Client: The target is a profilin-like protein from Veneridae, possibly a single domain of it. The site mixes hydrophobic side chains with charged ones. How does a minibinder cover the first kind while satisfying the second?

Target: MNGLGWYHEGSILATGLDSAGNMRMSWDDHIKELQKRGADEACICGHDGNMWAKSAGFNASQREIATVIKAAKDEPISDDEKLELDKVPFMKIDSLKGEHTGCNLVSKNSGEKVFCCVACSNKAVVFVTKTGQHQRKAVGICEYQVKYLKDAGY

Starting binder: DESEAAADAAEEAAAYDPGAGPAENRERLLRRLRRRRRDDKELLEILREMLREQDDEDGKEFVRRLIRKVKRQLRRVRRRIAEVEAQ

Here is the predicted structure of the unmutated complex.
């Protein structure tokens, strides 16, 4: 596969174009839609932590993302790994119940807490963060996106 | 819950070093369990702070559910620590 941007197994998306489903949206378009639905920051990535698209303020590294994905899958975190996003430490609260693999996390920072929901489809992982009074909505936004991706074959 | 059991089993397996003796593996397990206990206590403090910040009943109920889950996790870890210490 030859692309100048990101790459997804089973299809090549050189510019963020979505090759799945009845409605073709770039991965960047998916991020914009998540933010319109109320996500403060969002990311869609592969299970290896390689980002396909992200919101402007989602500045986590691939290594940070890969470690959080391990937590979302209930895999052990080694002693030399840290649950961080953009150097901000997080704690895993619980695993998602039902049909989606994933978890909820909350930041350990001293200021306003950041809530993060992480959920996995077959090929993708979706991160949604929210702060403030409506943090609970991150779960619904994240699960909706994962269901959409699963239904589209992702 | 199967997710919780799988996570607990994975953590205990991660503590085990086949090259270490039984006493060292016991101490490795206790160190990880005590760290989880500390983390669960810290998480409860964070969630209690979040609960006080919610201004509607839906938000309060959401955080209360998270608190109940973490309290259950903390009880499991405390029980496991006691079991290992009694060996």
């Amino acid at each position: 596969m030859n692309g100048l941007g990101w790459y997804h197994e089973g299809s090549i998306l050189a510019t963020g174009l979505d090759s799945a489903g009845n409605m073709r949206m770039s991965w960047d378009d998916h991020i914009k839609e998540l933010q319109k639905r109320g996500a403060d920051e969002a990311c869609i990535c592969g299970h290896d932590g390689n980002m396909w698209a992200k919101s402007a303020g989602f500045n986590a590294s691939q290594r940070e993302i890969a470690t959080v994905i391990k937590a979302a899958k209930d895999e052990p975190i080694s002693d030399d790994e840290k649950l961080e996003l953009d150097k901000v430490p997080f704690m895993k609260i619980d695993s998602l119940k039902g049909e989606h693999t994933g978890c909820n996390l909350v930041s350990k920072n001293s200021g306003e807490k950041v809530f993060c929901c992480v959920a996995c489809s077959n090929k993708a992982v979706v991160f949604v963060t929210k702060t403030g009074q409506h943090q609970r909505k991150a779960v619904g936004i994240c699960e909706y996106q994962v269901k959409y991706l699963k239904d589209a074959g992702y | 819950d199967e997710s919780e059991a799988a996570a607990d089993a994975a953590e205990e397996a991660a503590a085990y070093d086949p090259g270490a003796g039984p006493a060292e593996n016991r101490e490795r397990l206790l160190r990880r369990l005590r760290r989880r206990r500390r983390d669960d206590k810290e998480l409860l403090e964070i969630l209690r702070e979040m609960l006080r910040e919610q201004d509607d009943e839906d938000g309060k109920e959401f955080v209360r559910r998270l608190i109940r889950k973490v309290k259950r996790q903390l009880r499991r870890v405390r029980r496991r620590i006691a079991e290992v210490e009694a060996q």

Consultant: We can compare substitutions round by round against the baseline, the best design so far. All structures and binding outcomes here are computational estimates, and none has been measured.

Client: Take L43Y+M50S+Q73L. The binder's Leu43 rests on target Met91 and Ile93, Met50 lies on target Gln135, and Gln73 grazes target Ile93 and Asp94.

Consultant: Predicted binding is greatly reduced. No reliable pose emerges, so crowding by tyrosine or lost packing from serine can only be guesses.

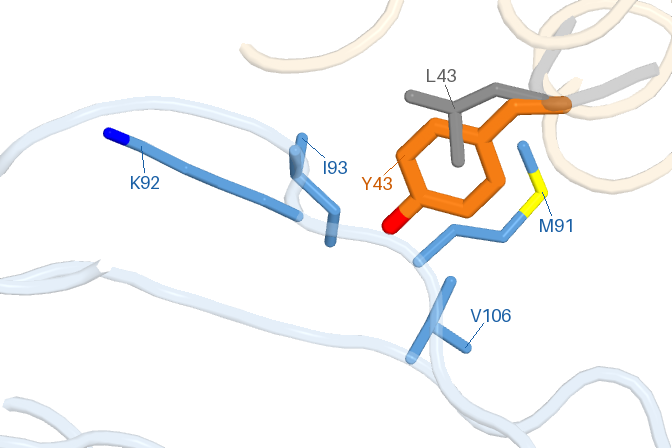
L43Y, overlaid on the earlier pose near target Met91 and Ile93, with the old side chain gray, the new one orange and target residues blue. Each close-up shows one of several predicted models, with close polar atoms joined by dashes; the description keeps to bonds found in a majority of the models.

Client: What about D55L? This loop aspartate touches target Gln133 and hydrogen-bonds to it through the binder's backbone.

Consultant: It ranks worse. Leucine keeps the touch but the hydrogen bond goes, despite new contacts elsewhere with target Lys113. Leucine may suit this polar loop less well.

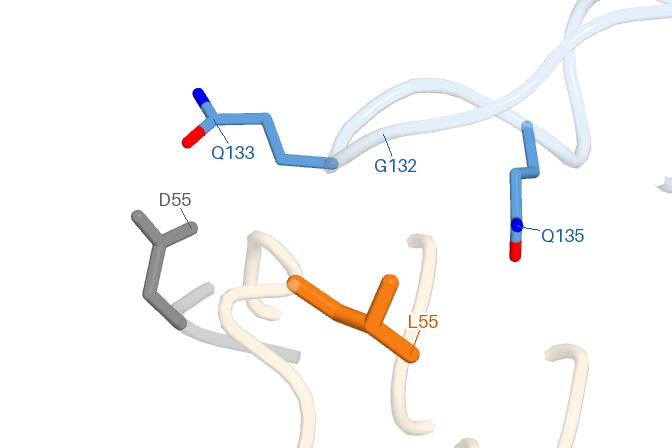
D55L beside target Gly132, Gln133 and Gln135.

Client: And D1E+E11M+E42R? Asp1 skims target Lys97, Glu11 has no stable partner, and Glu42 lies on target Met91 while pairing with Lys108.

Consultant: Predicted binding is essentially unchanged. Glu1 and Met11 make no lasting contact. Arg42 loses the salt bridge but still covers Met91, suggesting that this charge pair is dispensable.

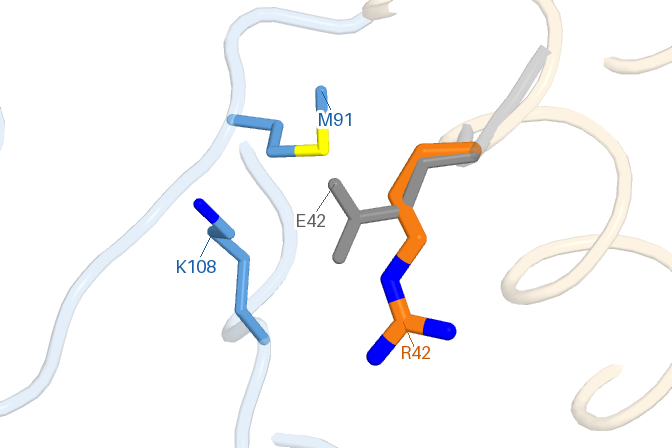
E42R with target Met91 and Lys108.

Client: S3N changes a first-helix serine that has no regular contact with the target.

Consultant: It ranks about level. Asparagine only brushes target Lys97, probably too lightly to matter.

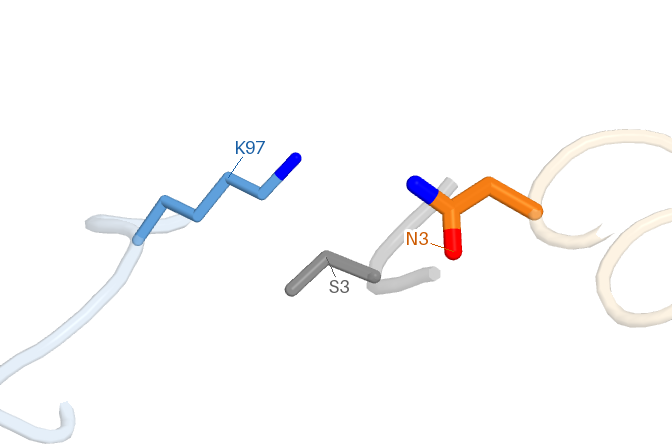
S3N near target Lys97, with the old binder overlaid on the new pose.

Client: Consider E42S+F62I+V70W. Glu42 meets target Met91 and Lys108, Phe62 sits against target Phe115, Arg136 and Val139, and Val70 hardly reaches target Ile93.

Consultant: The modelled interaction gets much weaker. Trp70 packs against Ile93 and hydrogen-bonds to its backbone, but Ser42 nearly leaves Met91 and Ile62 retains only Arg136. Lost hydrophobic coverage plausibly outweighs the gain.

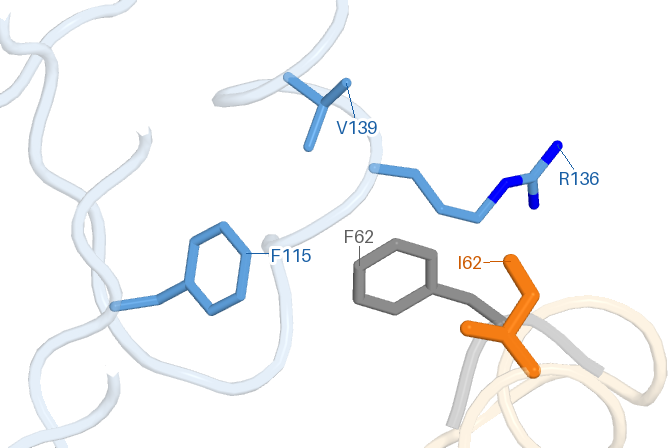
F62I among target Phe115, Arg136 and Val139.

Client: How does E11D+D39G+L66G fare? Glu11 is unengaged, Asp39 contacts target Met91, and Leu66 contacts target Ile93.

Consultant: It ranks far worse. Asp11 stays unengaged, and both glycines scarcely reach those partners. Glycine removes packing surface and tends to destabilize helices, so either effect could contribute.

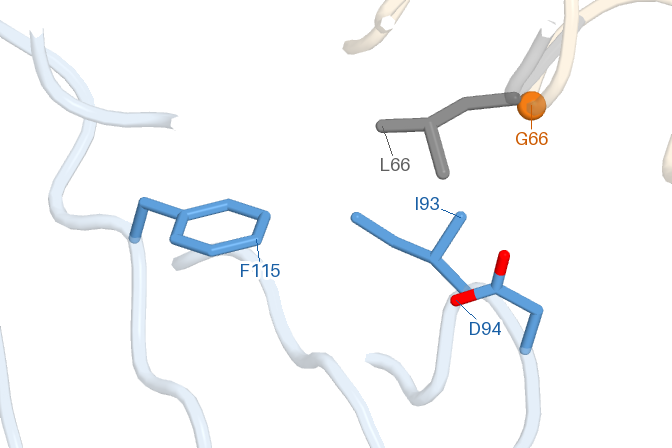
L66G near target Ile93, Asp94 and Phe115.

Client: Now E11R+L47Q+D58M. Glu11 lacks a partner, Leu47 leans on target Ile93, and Asp58 just reaches target Arg136.

Consultant: Predicted binding holds about steady. Arg11 finds no partner, Gln47 trades Ile93 for a hydrogen bond to target Gln135, and Met58 lies along Arg136. Binder Phe62 loses target Phe115, so gains and losses may cancel.

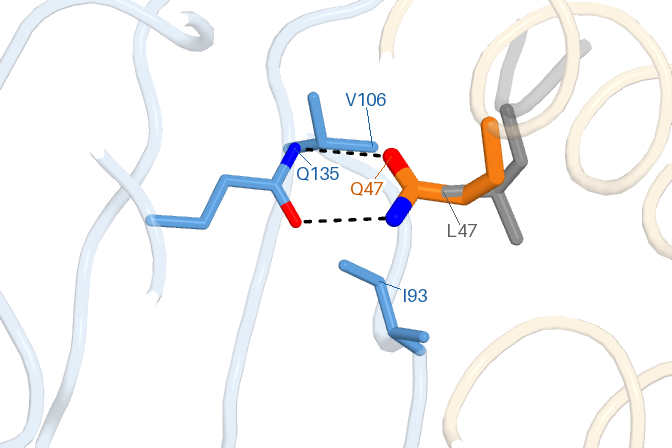
L47Q with target Ile93, Val106 and Gln135.

Client: What of L47F+E49D+Q73Y? Leu47 touches target Ile93, while Glu49 grazes target Lys113 and Gln73 grazes target Ile93 and Asp94.

Consultant: The set is expected to hurt badly. Asp49 and Tyr73 remain marginal. Phe47 adds target Val106, but binder Leu43 loses Ile93, Phe62 loses target Val139, and Arg35 loses target Asp79. The ring may wedge its neighbors away.

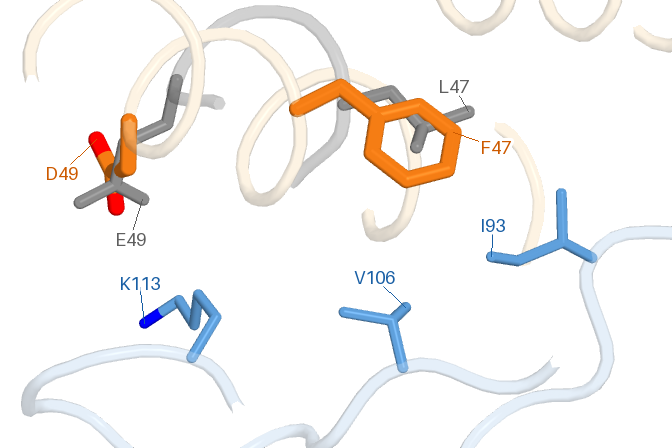
L47F and E49D near target Ile93, Val106 and Lys113.

Client: Try A15N+E42L+A86G. Neither alanine holds a contact, and Glu42 has target Met91 and Lys108.

Consultant: Predicted binding is improved, and this becomes the baseline. Asn15 hydrogen-bonds to the backbone of target Ile77 and Asp79 and packs against Ser78. Leu42 stays on Met91, binder Asp39 takes over the Lys108 salt bridge, and Glu11 settles on target Pro76. Gly86 makes no contact. Anchoring the loop and giving methionine a nonpolar partner could both help, but their effects aren't separated.

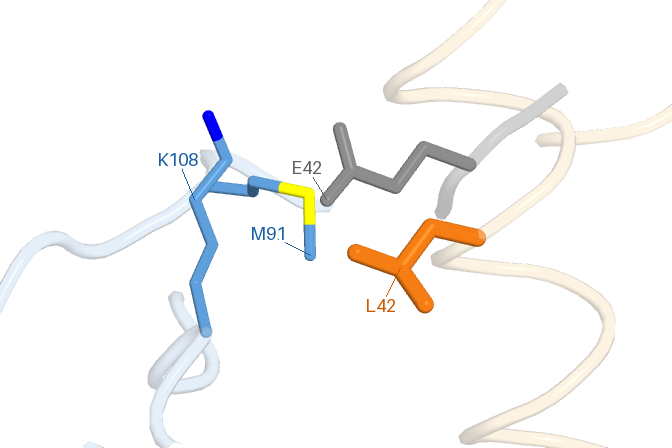
E42L beside target Met91 and Lys108.

Client: From there, L42W+F62Y+V70F? Leu42 covers target Met91, Phe62 meets target Phe115, Gln135, Arg136 and Val139, and Val70 skims target Ile93.

Consultant: Predicted binding is much weaker. Trp42 extends to target Lys108 and Lys113, and Phe70 reaches Ile93. Tyr62 hydrogen-bonds to target Asp94 but keeps only Gln135 of its former partners. Its hydroxyl may draw it off the hydrophobic patch, or the added bulk may spoil the fit.

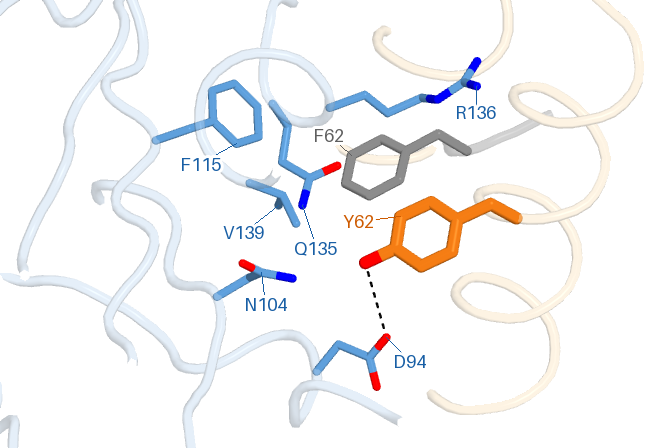
F62Y with target Asp94, Phe115, Gln135, Arg136 and Val139.

Client: And Q73R, where the glutamine only brushes target Ile93?

Consultant: It ranks better and is carried forward. Arginine hydrogen-bonds to the backbone of target Lys92 and Ile93. Its length and hydrogen-bond donors likely let it engage a strand that glutamine barely reaches.

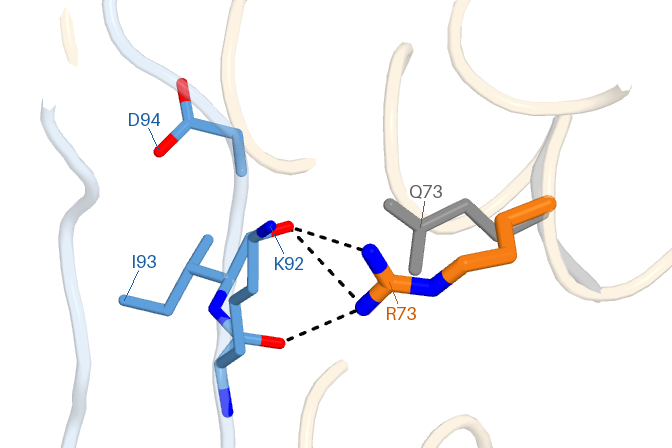
Q73R alongside target Lys92, Ile93 and Asp94.

Client: Next is E11P+R28K+M50L. Glu11 now touches target Pro76 and Ile77, bonding to the latter's backbone. Arg28 pairs with target Asp79, and Met50 rests on target Gln135.

Consultant: The modelled interaction gets weaker. Leu50 keeps Gln135 and adds target Lys113, but Pro11 and Lys28 disengage, and binder Asn15 loses its loop hydrogen bonds. Proline may distort the first helix.

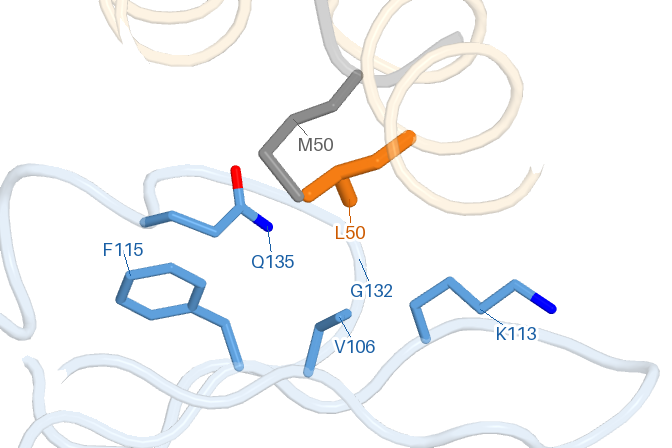
M50L near target Lys113 and Gln135.

Client: What happens with N15E+E53I+L66A? Asn15 grips the target loop from Ile77 to Asp79, Glu53 grazes target Gly132 and Gln133, and Leu66 covers target Ile93.

Consultant: Predicted binding is sharply reduced. Ile53 packs against Gly132, and its backbone bonds to Gln133. However, Glu15 gives up the loop hydrogen bonds and brings negative charge near Asp79, while Ala66 hardly reaches Ile93. Repulsion and lost packing are both plausible causes.

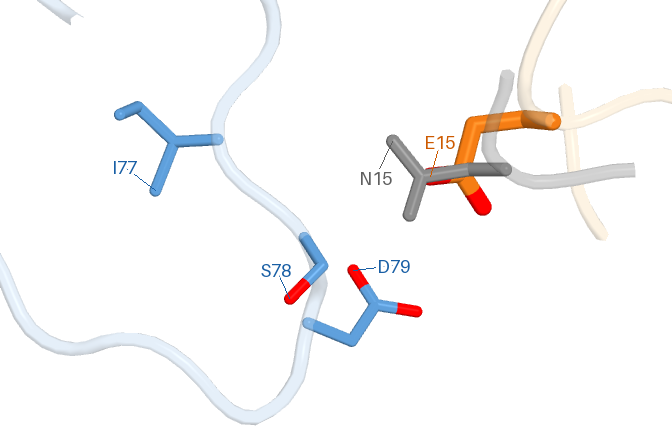
N15E facing target Ile77, Ser78 and Asp79.

Client: How about D58E? The aspartate currently lies against target Arg136.

Consultant: The ranking barely moves. Glutamate keeps that contact and adds a salt bridge, which may gain little over each charge's interaction with water.

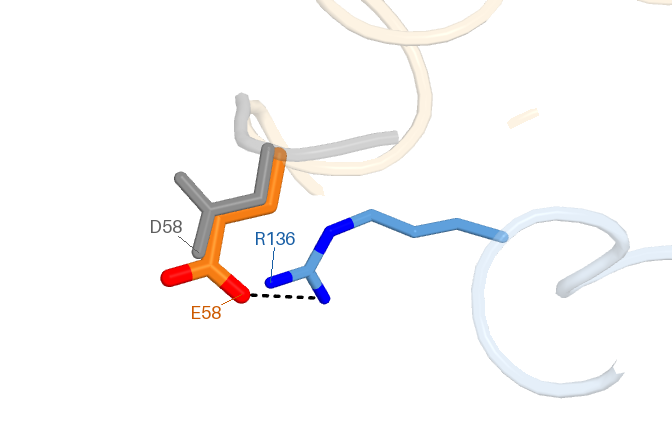
D58E next to target Arg136.

Client: And E11P+R35A+L43A? Glu11 holds target Pro76 and Ile77, Arg35 pairs with target Asp79, and Leu43 spans target Met91 and Ile93.

Consultant: It ranks far worse. Pro11 only skims Pro76, Ala35 loses the salt bridge, and Ala43 keeps only Met91. Binder Asn15 again lets go of the loop. Weakening both the loop and strand contacts probably explains the drop.

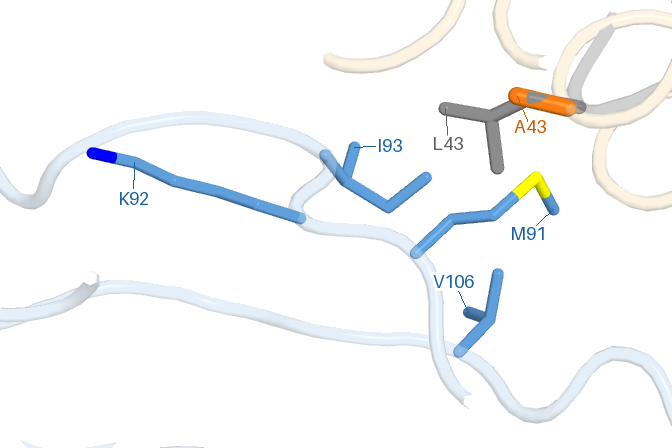
L43A near target Met91, Ile93 and Val106.

Client: Which design comes out best overall?

Consultant: The one carrying A15N+E42L+Q73R+A86G. It ranks far better than the start, and its interface is predicted with confidence.

Final binder: DESEAAADAAEEAANYDPGAGPAENRERLLRRLRRRRRDDKLLLEILREMLREQDDEDGKEFVRRLIRKVKRRLRRVRRRIAEVEGQ

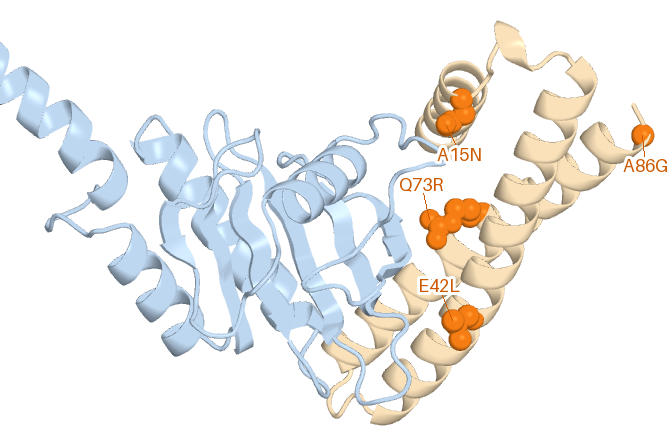
The final complex, with the target pale blue, the binder pale orange and side chains that differ from the start as orange spheres.

Client: So what does this target want from a binder?

Consultant: The predictions favor a close-fitting hydrophobic center. Binder Leu42, Leu43, Ile46, Leu47 and Leu66 cover target Met91, Ile93 and Val106, while Phe62 covers target Phe115 and Val139. Position 47 also tolerates glutamine in one combination.

Around that center, they favor hydrogen bonds to the target's backbone: Arg73 for the strand at Lys92 and Ile93, and Asn15 with Glu11 for the loop around Ile77. Binder arginines 28, 32 and 35 complement target Asp79, and position 55 prefers aspartate to leucine.

They disfavor shrinking Leu43 or Leu66, replacing Phe62, adding aromatic bulk to the center, and placing proline at 11 or an acid at 15, though these warnings come from combined substitutions. Extra contacts alone do not ensure stronger predicted binding, especially when they displace existing ones.